# Nanobody design against VPS35 homolog B

Target, VPS35 homolog B from Pentapetalae (possibly a single domain): MVVASNADLGSKPPSSALSVRFQTVETLSNISAPELALQLFLQCAEAANDCDLEPVAYVFFTQAFILYEEEISDSRAQITAIHLIIETLQRMHVFGVENRDTLTHKATRYSAKLLKKPDQ

Starting nanobody, numbered sequentially along the chain: QVQLQESGGGLVQAGGSLRLSCAASGRTFSIILVGWFRQAPGTEREFVAAIRWSDGSTYYADSVKGRFTISIDKAKNTVYLQMNSLKPEDTAVYYCAAIVRISRIRLFNYWGQGTQVTVSS

In silico complex, binder last:
Amino acid sequence: MVVASNADLGSKPPSSALSVRFQTVETLSNISAPELALQLFLQCAEAANDCDLEPVAYVFFTQAFILYEEEISDSRAQITAIHLIIETLQRMHVFGVENRDTLTHKATRYSAKLLKKPDQ
Amino acid sequence: QVQLQESGGGLVQAGGSLRLSCAASGRTFSIILVGWFRQAPGTEREFVAAIRWSDGSTYYADSVKGRFTISIDKAKNTVYLQMNSLKPEDTAVYYCAAIVRISRIRLFNYWGQGTQVTVSS
Repeated sequence: MVVASNADLGSKPPSSALSVRFQTVETLSNISAPELALQLFLQCAEAANDCDLEPVAYVFFTQAFILYEEEISDSRAQITAIHLIIETLQRMHVFGVENRDTLTHKATRYSAKLLKKPDQ
Repeated sequence: QVQLQESGGGLVQAGGSLRLSCAASGRTFSIILVGWFRQAPGTEREFVAAIRWSDGSTYYADSVKGRFTISIDKAKNTVYLQMNSLKPEDTAVYYCAAIVRISRIRLFNYWGQGTQVTVSS
């Protein structure tokens, strides 16, 4: 099982970098650190975006949201994760208007929810 | 689990056509995405085409756009790659791969064993 660094992938043609990202999906899903897994899935989404592969980018990007929803409960980790999701989406161009609006509204809703949490 | 089996490779003259098949078996309802990749000797494996299992949305690498068509027959759990106007540069082993959702938070990928395509000039 081989996990390539982002620096190594950045020096490859986009189609080859995406092939390496496909190979790492199982490894990413088995990581016990969900914050790291979320970050790496967002990097996979950007790799697909750079290849103009909307279906692939959507799978990876939405996986980051699933990890946020299911595995990240610490409020500081949630803030970090949602900022990263928003920043990543802002750098991406591959999504059509409907998908982009859906993902943007979801990120905005989660961000607003964190700002409204009462102290307990 | 999901198993993938490619078929349809072979030798063809430049300008010819081939259709590759990727037959999926097992928990095929868990498949999200199927893609084709290829690897020529001395090169890295590269992306060719992909299709989303649920709605049939497709994408292609620039090098094959207009020549290759990916499609799905969900009744047969089979993904096809129709390759037209073949060039010697298309010579490679072609692999299908699937991204499979095991649970809400877990994705796995499965690879076929590959099928050789050789395009002679």

All structures and binding changes described here are computational predictions, not experimental observations.

Variant 1. I105L changes a CDR3 isoleucine that lies against target Glu70 and Glu71 and hydrogen-bonds through its backbone to target Gln63. Assuming the binder acquires I105L, the complex is predicted to be about as stable as before. Leucine touches target Leu67 and Glu71 but loses the hydrogen bond, apparently an even trade. The starting design remains the running best.

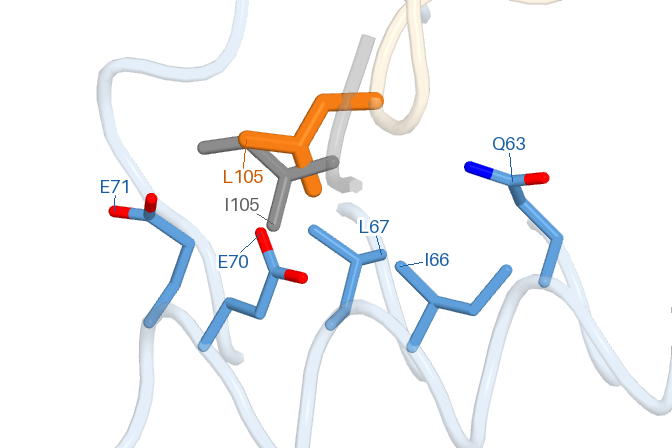
I105L near target Gln63, Leu67, Glu70 and Glu71, with the old side chain gray, the new one orange and target residues blue. Throughout, dashed lines are the polar contacts of just the one model drawn; some don't hold up in repeat predictions, and the text doesn't count them.

Variant 2. L33I+Y59H changes CDR1 Leu33, which touches target Val56, and CDR2 Tyr59, which rests on target Leu53 and Pro55. In simulations of the complex, the variant is predicted to bind more favorably than the running best, and both mutations are kept. Binder His59 retains the tyrosine's partners, Ile33 adds target Val59, and framework Glu46 meets target Ser15. Broader hydrophobic contact may help, though neither mutation can be credited alone.

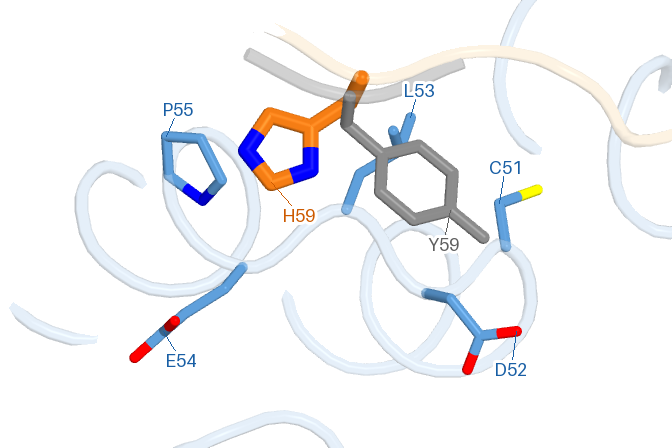
Y59H beside target Leu53, Glu54 and Pro55.

Variant 3. F108W enlarges a CDR3 aromatic residue that contacts target Glu26 and Ser29. Of the running best and the variant, neither is predicted to be the clearly better binder, so phenylalanine stays. Tryptophan hydrogen-bonds to target Glu26 and reaches Asn30. Losing the contact with target Ser29, and that between binder Glu46 and target Ser15, may cancel this gain.

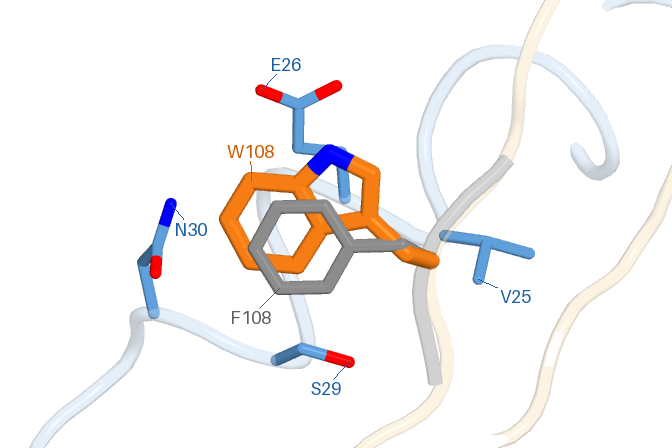
F108W with target Val25, Glu26, Ser29 and Asn30.

Variant 4. R106K+F108W changes CDR3 Arg106, which hydrogen-bonds to target Asn30, and Phe108, which lies on target Glu26 and Ser29. With these mutations, the complex is expected to be far less stable. The model finds no reliable placement for the binder. Since F108W alone changes little, the lysine or its combination with tryptophan is the likely cause, but there are no contacts to explain how.

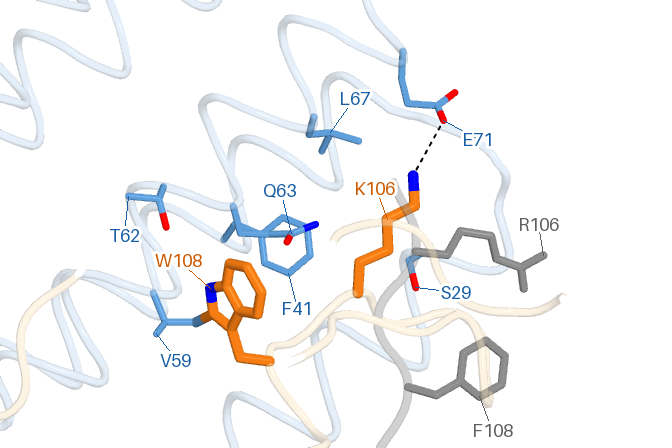
R106K+F108W with target residues including Ser29, Phe41 and Gln63.

Variant 5. I33K+L107S replaces CDR1 Ile33, which touches target Val56 and Val59, and CDR3 Leu107, which contacts target Phe41 and Gln63 and makes a backbone hydrogen bond to Ser29. In simulations, the variant is predicted to bind far less favorably than the running best. Its binding geometry is uncertain. Both mutations put polar groups where hydrophobic side chains meet a nonpolar surface, so either could be responsible.

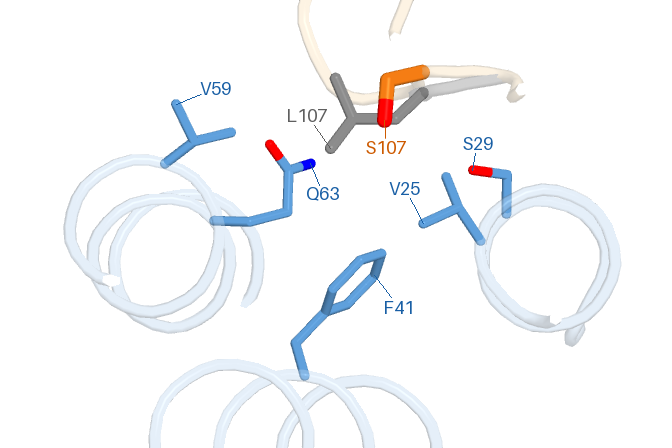
L107S, overlaid on the earlier design's pose, near target Ser29, Phe41 and Gln63.

Variant 6. R52Y+S57A changes two CDR2 residues: Arg52 leans on target Pro55, while Ser57 only grazes it. Of the two designs, the better predicted binder is by far the running best. The variant has no well-defined docking position. A rigid ring may fit poorly in place of the flexible arginine, although loss of the serine hydroxyl could also contribute.

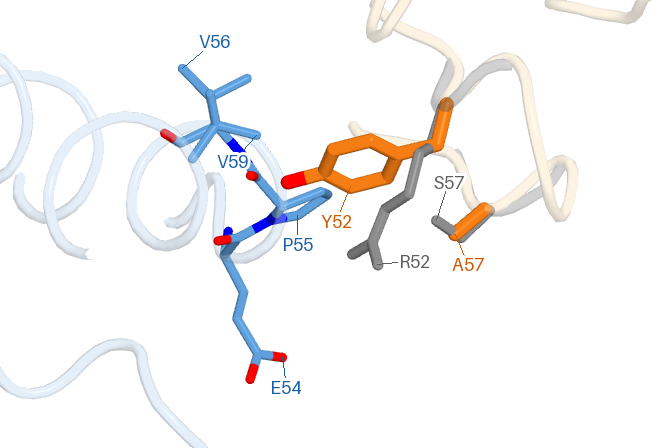
R52Y+S57A, superimposed on the earlier design's pose, with target Glu54, Pro55, Val56 and Val59.

Variant 7. I33Y+A98L enlarges CDR1 Ile33, which sits against target Val56 and Val59, and CDR3 Ala98, which has no consistent target contact. Assuming the binder acquires both, the modelled complex will be far less stable. No dependable interface emerges. Tyrosine may crowd the target valines, or leucine may disturb the base of CDR3, and the two effects cannot be separated.

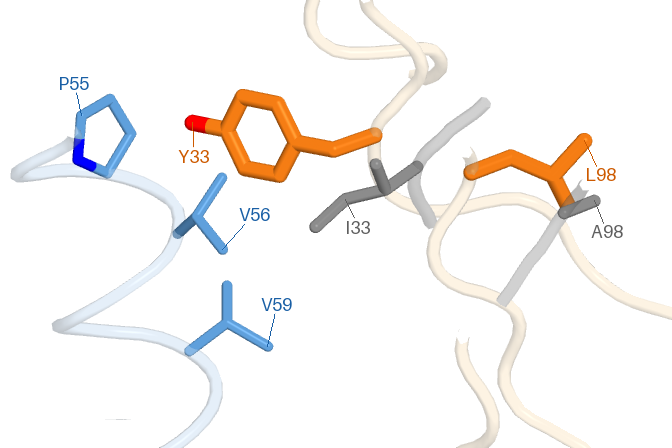
I33Y+A98L with target Pro55, Val56 and Val59.

Variant 8. R52Y alone replaces the CDR2 arginine resting on target Pro55. From simulations of the complex, this variant is expected to bind far less favorably than the running best, and it cannot be placed with confidence. The tyrosine is therefore enough to cause a loss like that of variant 6. This site may need arginine's flexibility, or its positive charge near target Glu54, its salt-bridge partner in the starting design.

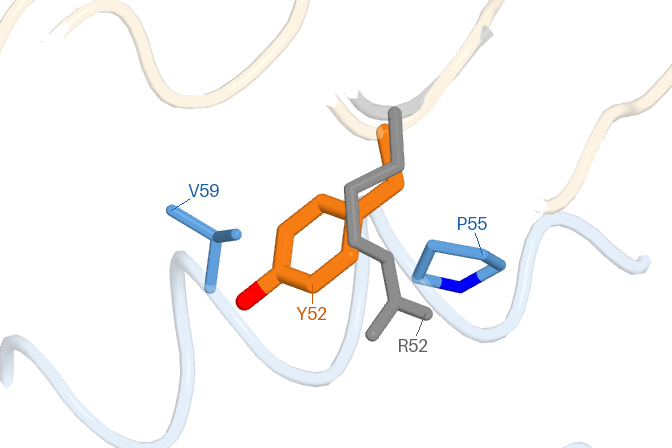
R52Y beside target Pro55 and Val59.

Variant 9. I99W changes a CDR3 isoleucine that contacts target Phe22 and Phe60. Between the running best and the variant, the prediction strongly favors the running best. The variant yields no trustworthy pose. Although tryptophan is chemically suited to aromatic neighbors, it is probably too bulky for the space beside these rings.

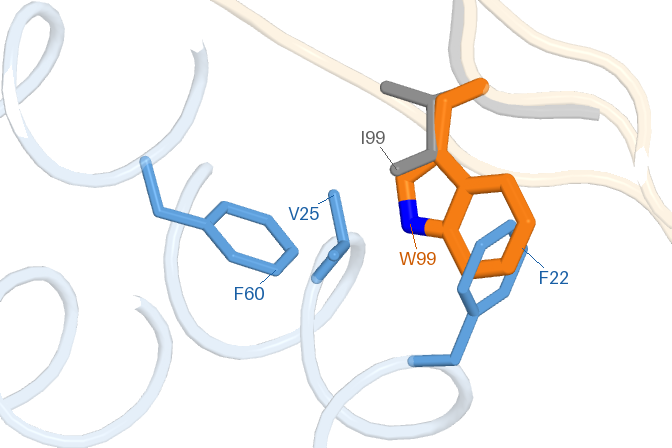
I99W, laid onto the earlier design's pose, with target Phe22, Val25 and Phe60.

Variant 10. R52L+I99V shortens CDR2 Arg52, which touches target Pro55, and CDR3 Ile99, which touches target Phe22 and Phe60. If the binder takes on both mutations, the complex is predicted to be far less stable. The binder's position is unresolved. Removing the arginine could be costly, as variant 8 suggests, but valine might also leave a gap against the target phenylalanines.

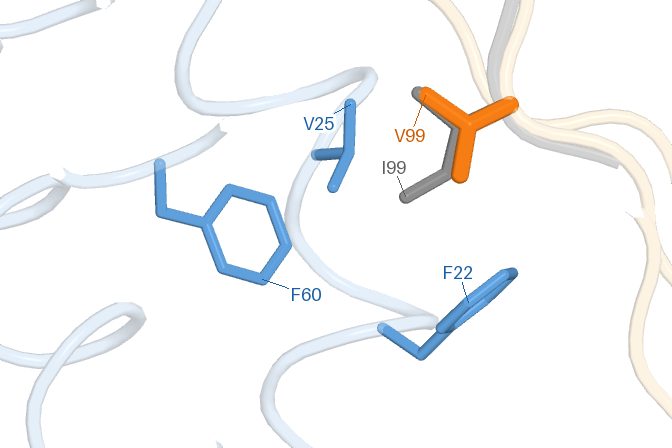
I99V, overlaid on the earlier design's pose, near target Phe22, Val25 and Phe60.

Variant 11. S57L+L107Y changes CDR2 Ser57, which brushes target Pro55, and CDR3 Leu107, which meets target Phe41 and Gln63 and bonds through its backbone to Ser29. In simulations, the variant's computed binding is much less favorable than that of the running best. It settles into no reliable arrangement. Both replacements add bulk, so crowding at either site is plausible.

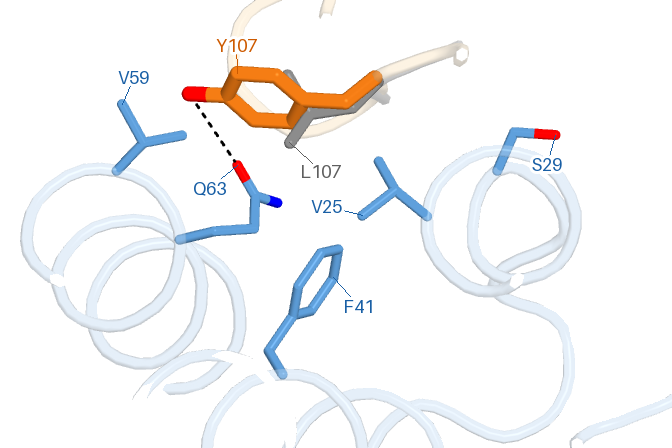
L107Y among target Val25, Ser29, Phe41, Val59 and Gln63.

Variant 12. L107G removes the CDR3 side chain that lies against target Phe41 and Gln63. Of the two designs, the running best is the better predicted binder by a wide margin. The model cannot confidently position the variant. This single mutation shows that the leucine matters, probably because it fills a hydrophobic space and keeps the loop less mobile than glycine does.

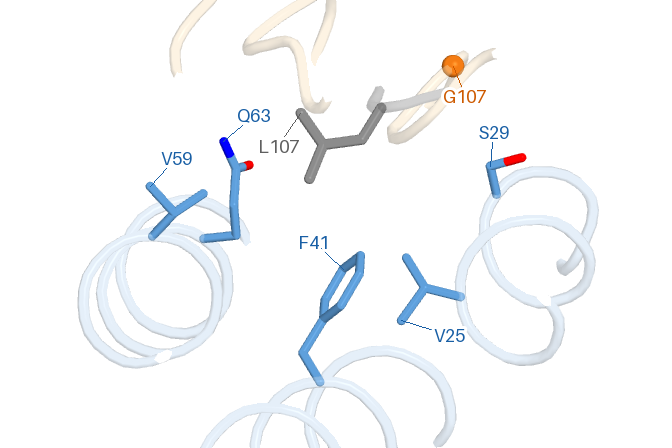
L107G with target Val25, Ser29, Phe41, Val59 and Gln63.

Variant 13. I99L+R106K changes CDR3 Ile99, which contacts target Phe22 and Phe60, and CDR3 Arg106, which hydrogen-bonds to target Asn30. Assuming the binder acquires both, the complex is predicted to be more stable, and the variant becomes the running best. Binder Leu99 touches target Val59 and Phe60, while Lys106 only skims the target. Binder Leu107 trades target Phe41 for Val59 and Phe60, and binder Ile33 trades target Val59 for Pro55. Hydrophobic repacking may explain the gain, but neither mutation is isolated. The lysine from variant 4 is evidently acceptable in this setting.

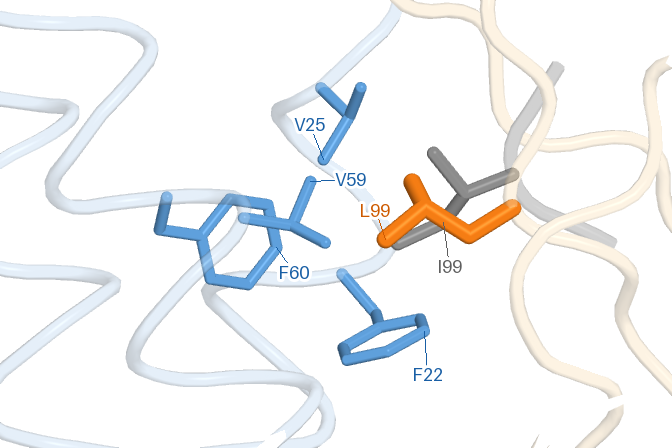
I99L among target Phe22, Val25, Val59 and Phe60.

Variant 14. H59G removes the CDR2 ring that rests on target Leu53 and Pro55. In simulations, the variant is predicted to bind far more favorably than the running best and replaces it. Glycine hardly reaches target Leu53, but hydrogen bonds appear from binder Arg52 to the backbone of target Pro55 and from binder Glu46 to target Ser15. Binder Ile33 regains target Val59, while CDR3 Leu99 and Leu107 lose it. Removing the ring probably lets the surrounding binder surface seat better.

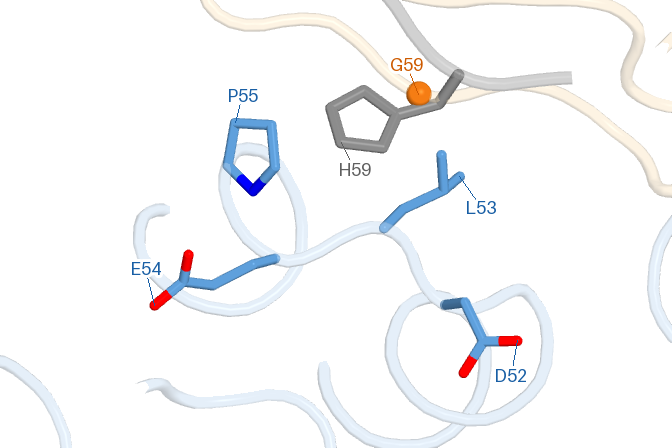
H59G beside target Asp52, Leu53, Glu54 and Pro55.

Variant 15. S57K+R101N changes CDR2 Ser57, now in contact with target Pro55, and CDR3 Arg101, which hydrogen-bonds to target Gln63. Of the two designs, the running best is predicted to bind far better. The variant's interface is undetermined. Asparagine may be too short to reach the glutamine, or lysine too large to sit beside the proline.

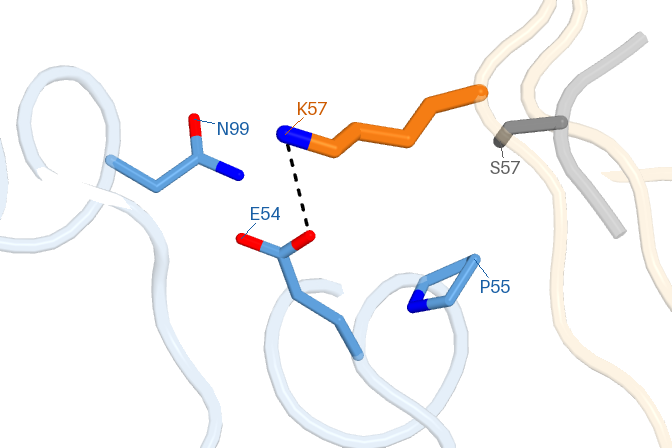
S57K with target Glu54, Pro55 and Asn99.

Variant 16. I105Y+K106R changes CDR3 Ile105, which contacts target Glu70 and Glu71 and bonds through its backbone to Gln63, and CDR3 Lys106, which touches target Ser29. With both mutations, the complex is expected to be less stable. Tyrosine keeps the backbone bond and exchanges target Glu70 for Leu67, while arginine hydrogen-bonds to the backbone of target Ser29. These contacts do not explain the loss.

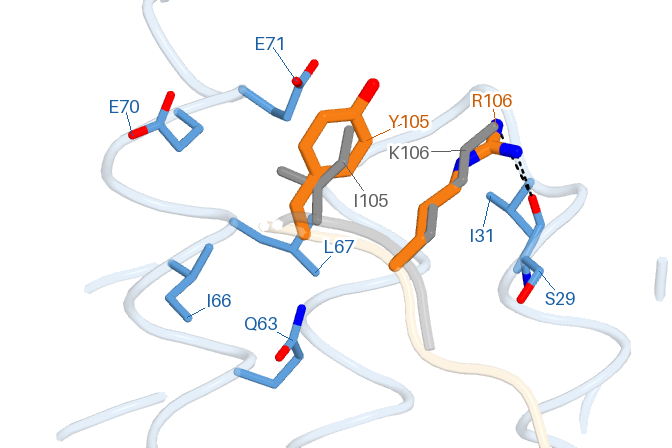
I105Y+K106R near target Ser29, Gln63, Leu67, Glu70 and Glu71.

Variant 17. L107K+F108P changes CDR3 Leu107, which lies on target Phe41 and Gln63, and CDR3 Phe108, which touches target Glu26. In simulations, the variant is predicted to bind less favorably than the running best. Lysine contacts target Ser29, proline meets target Val25, Leu28 and Phe41, and binder Arg101 loses its hydrogen bond to target Gln63. The loop appears to rearrange, with proline only partly making up for the leucine's hydrophobic contact.

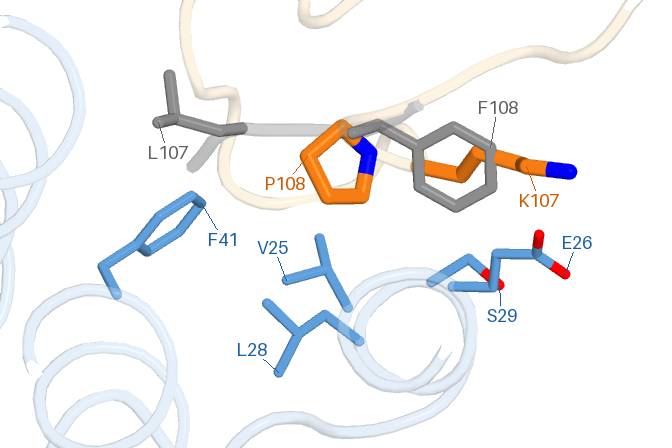
L107K+F108P, with the old binder laid onto the new pose, near target Val25, Glu26, Leu28, Ser29 and Phe41.

The best design overall is variant 14, which carries L33I+Y59G+I99L+R106K relative to the start. It is predicted to bind far better than the starting nanobody, and its interface is modelled with confidence.

Final sequence: QVQLQESGGGLVQAGGSLRLSCAASGRTFSIIIVGWFRQAPGTEREFVAAIRWSDGSTGYADSVKGRFTISIDKAKNTVYLQMNSLKPEDTAVYYCAALVRISRIKLFNYWGQGTQVTVSS

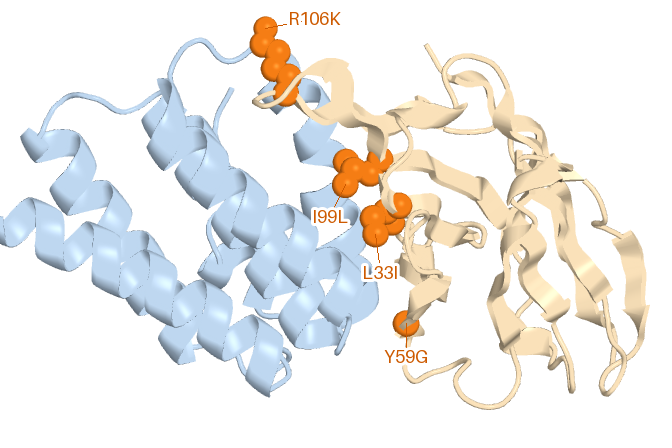
The whole final complex, with the target pale blue, the binder pale orange and side chains that differ from the start as orange spheres.

Against this target, the predictions favor medium-sized aliphatic side chains on the hydrophobic helical surface. Binder Ile33 covers target Pro55, Val56 and Val59; binder Leu99 meets target Phe22, Val25 and Phe60; and binder Leu107 lies against target Phe41 and Gln63. Framework Phe37, Phe47 and Trp111, never varied, extend this contact over target Leu18, Phe22 and Leu53.

Around that core, the favored design keeps long, charged side chains. Binder Arg52 hydrogen-bonds to the backbone of target Pro55, and binder Arg101 to target Gln63. Salt bridges, untested by mutation, join binder Arg104 to target Glu70 and binder Glu44 to target Lys12. At binder position 59, glycine is strongly favored over histidine despite touching less of the target. Leucine at 105 and tryptophan at 108 are each tolerated without clear benefit.

The predictions argue most directly against tyrosine at binder position 52, tryptophan at 99 and glycine at 107. Polar or aromatic replacements at 33 and 107, larger residues at 57, asparagine at 101, and the pairs R106K+F108W and I105Y+K106R are also disfavored, though that evidence comes only from combined mutations.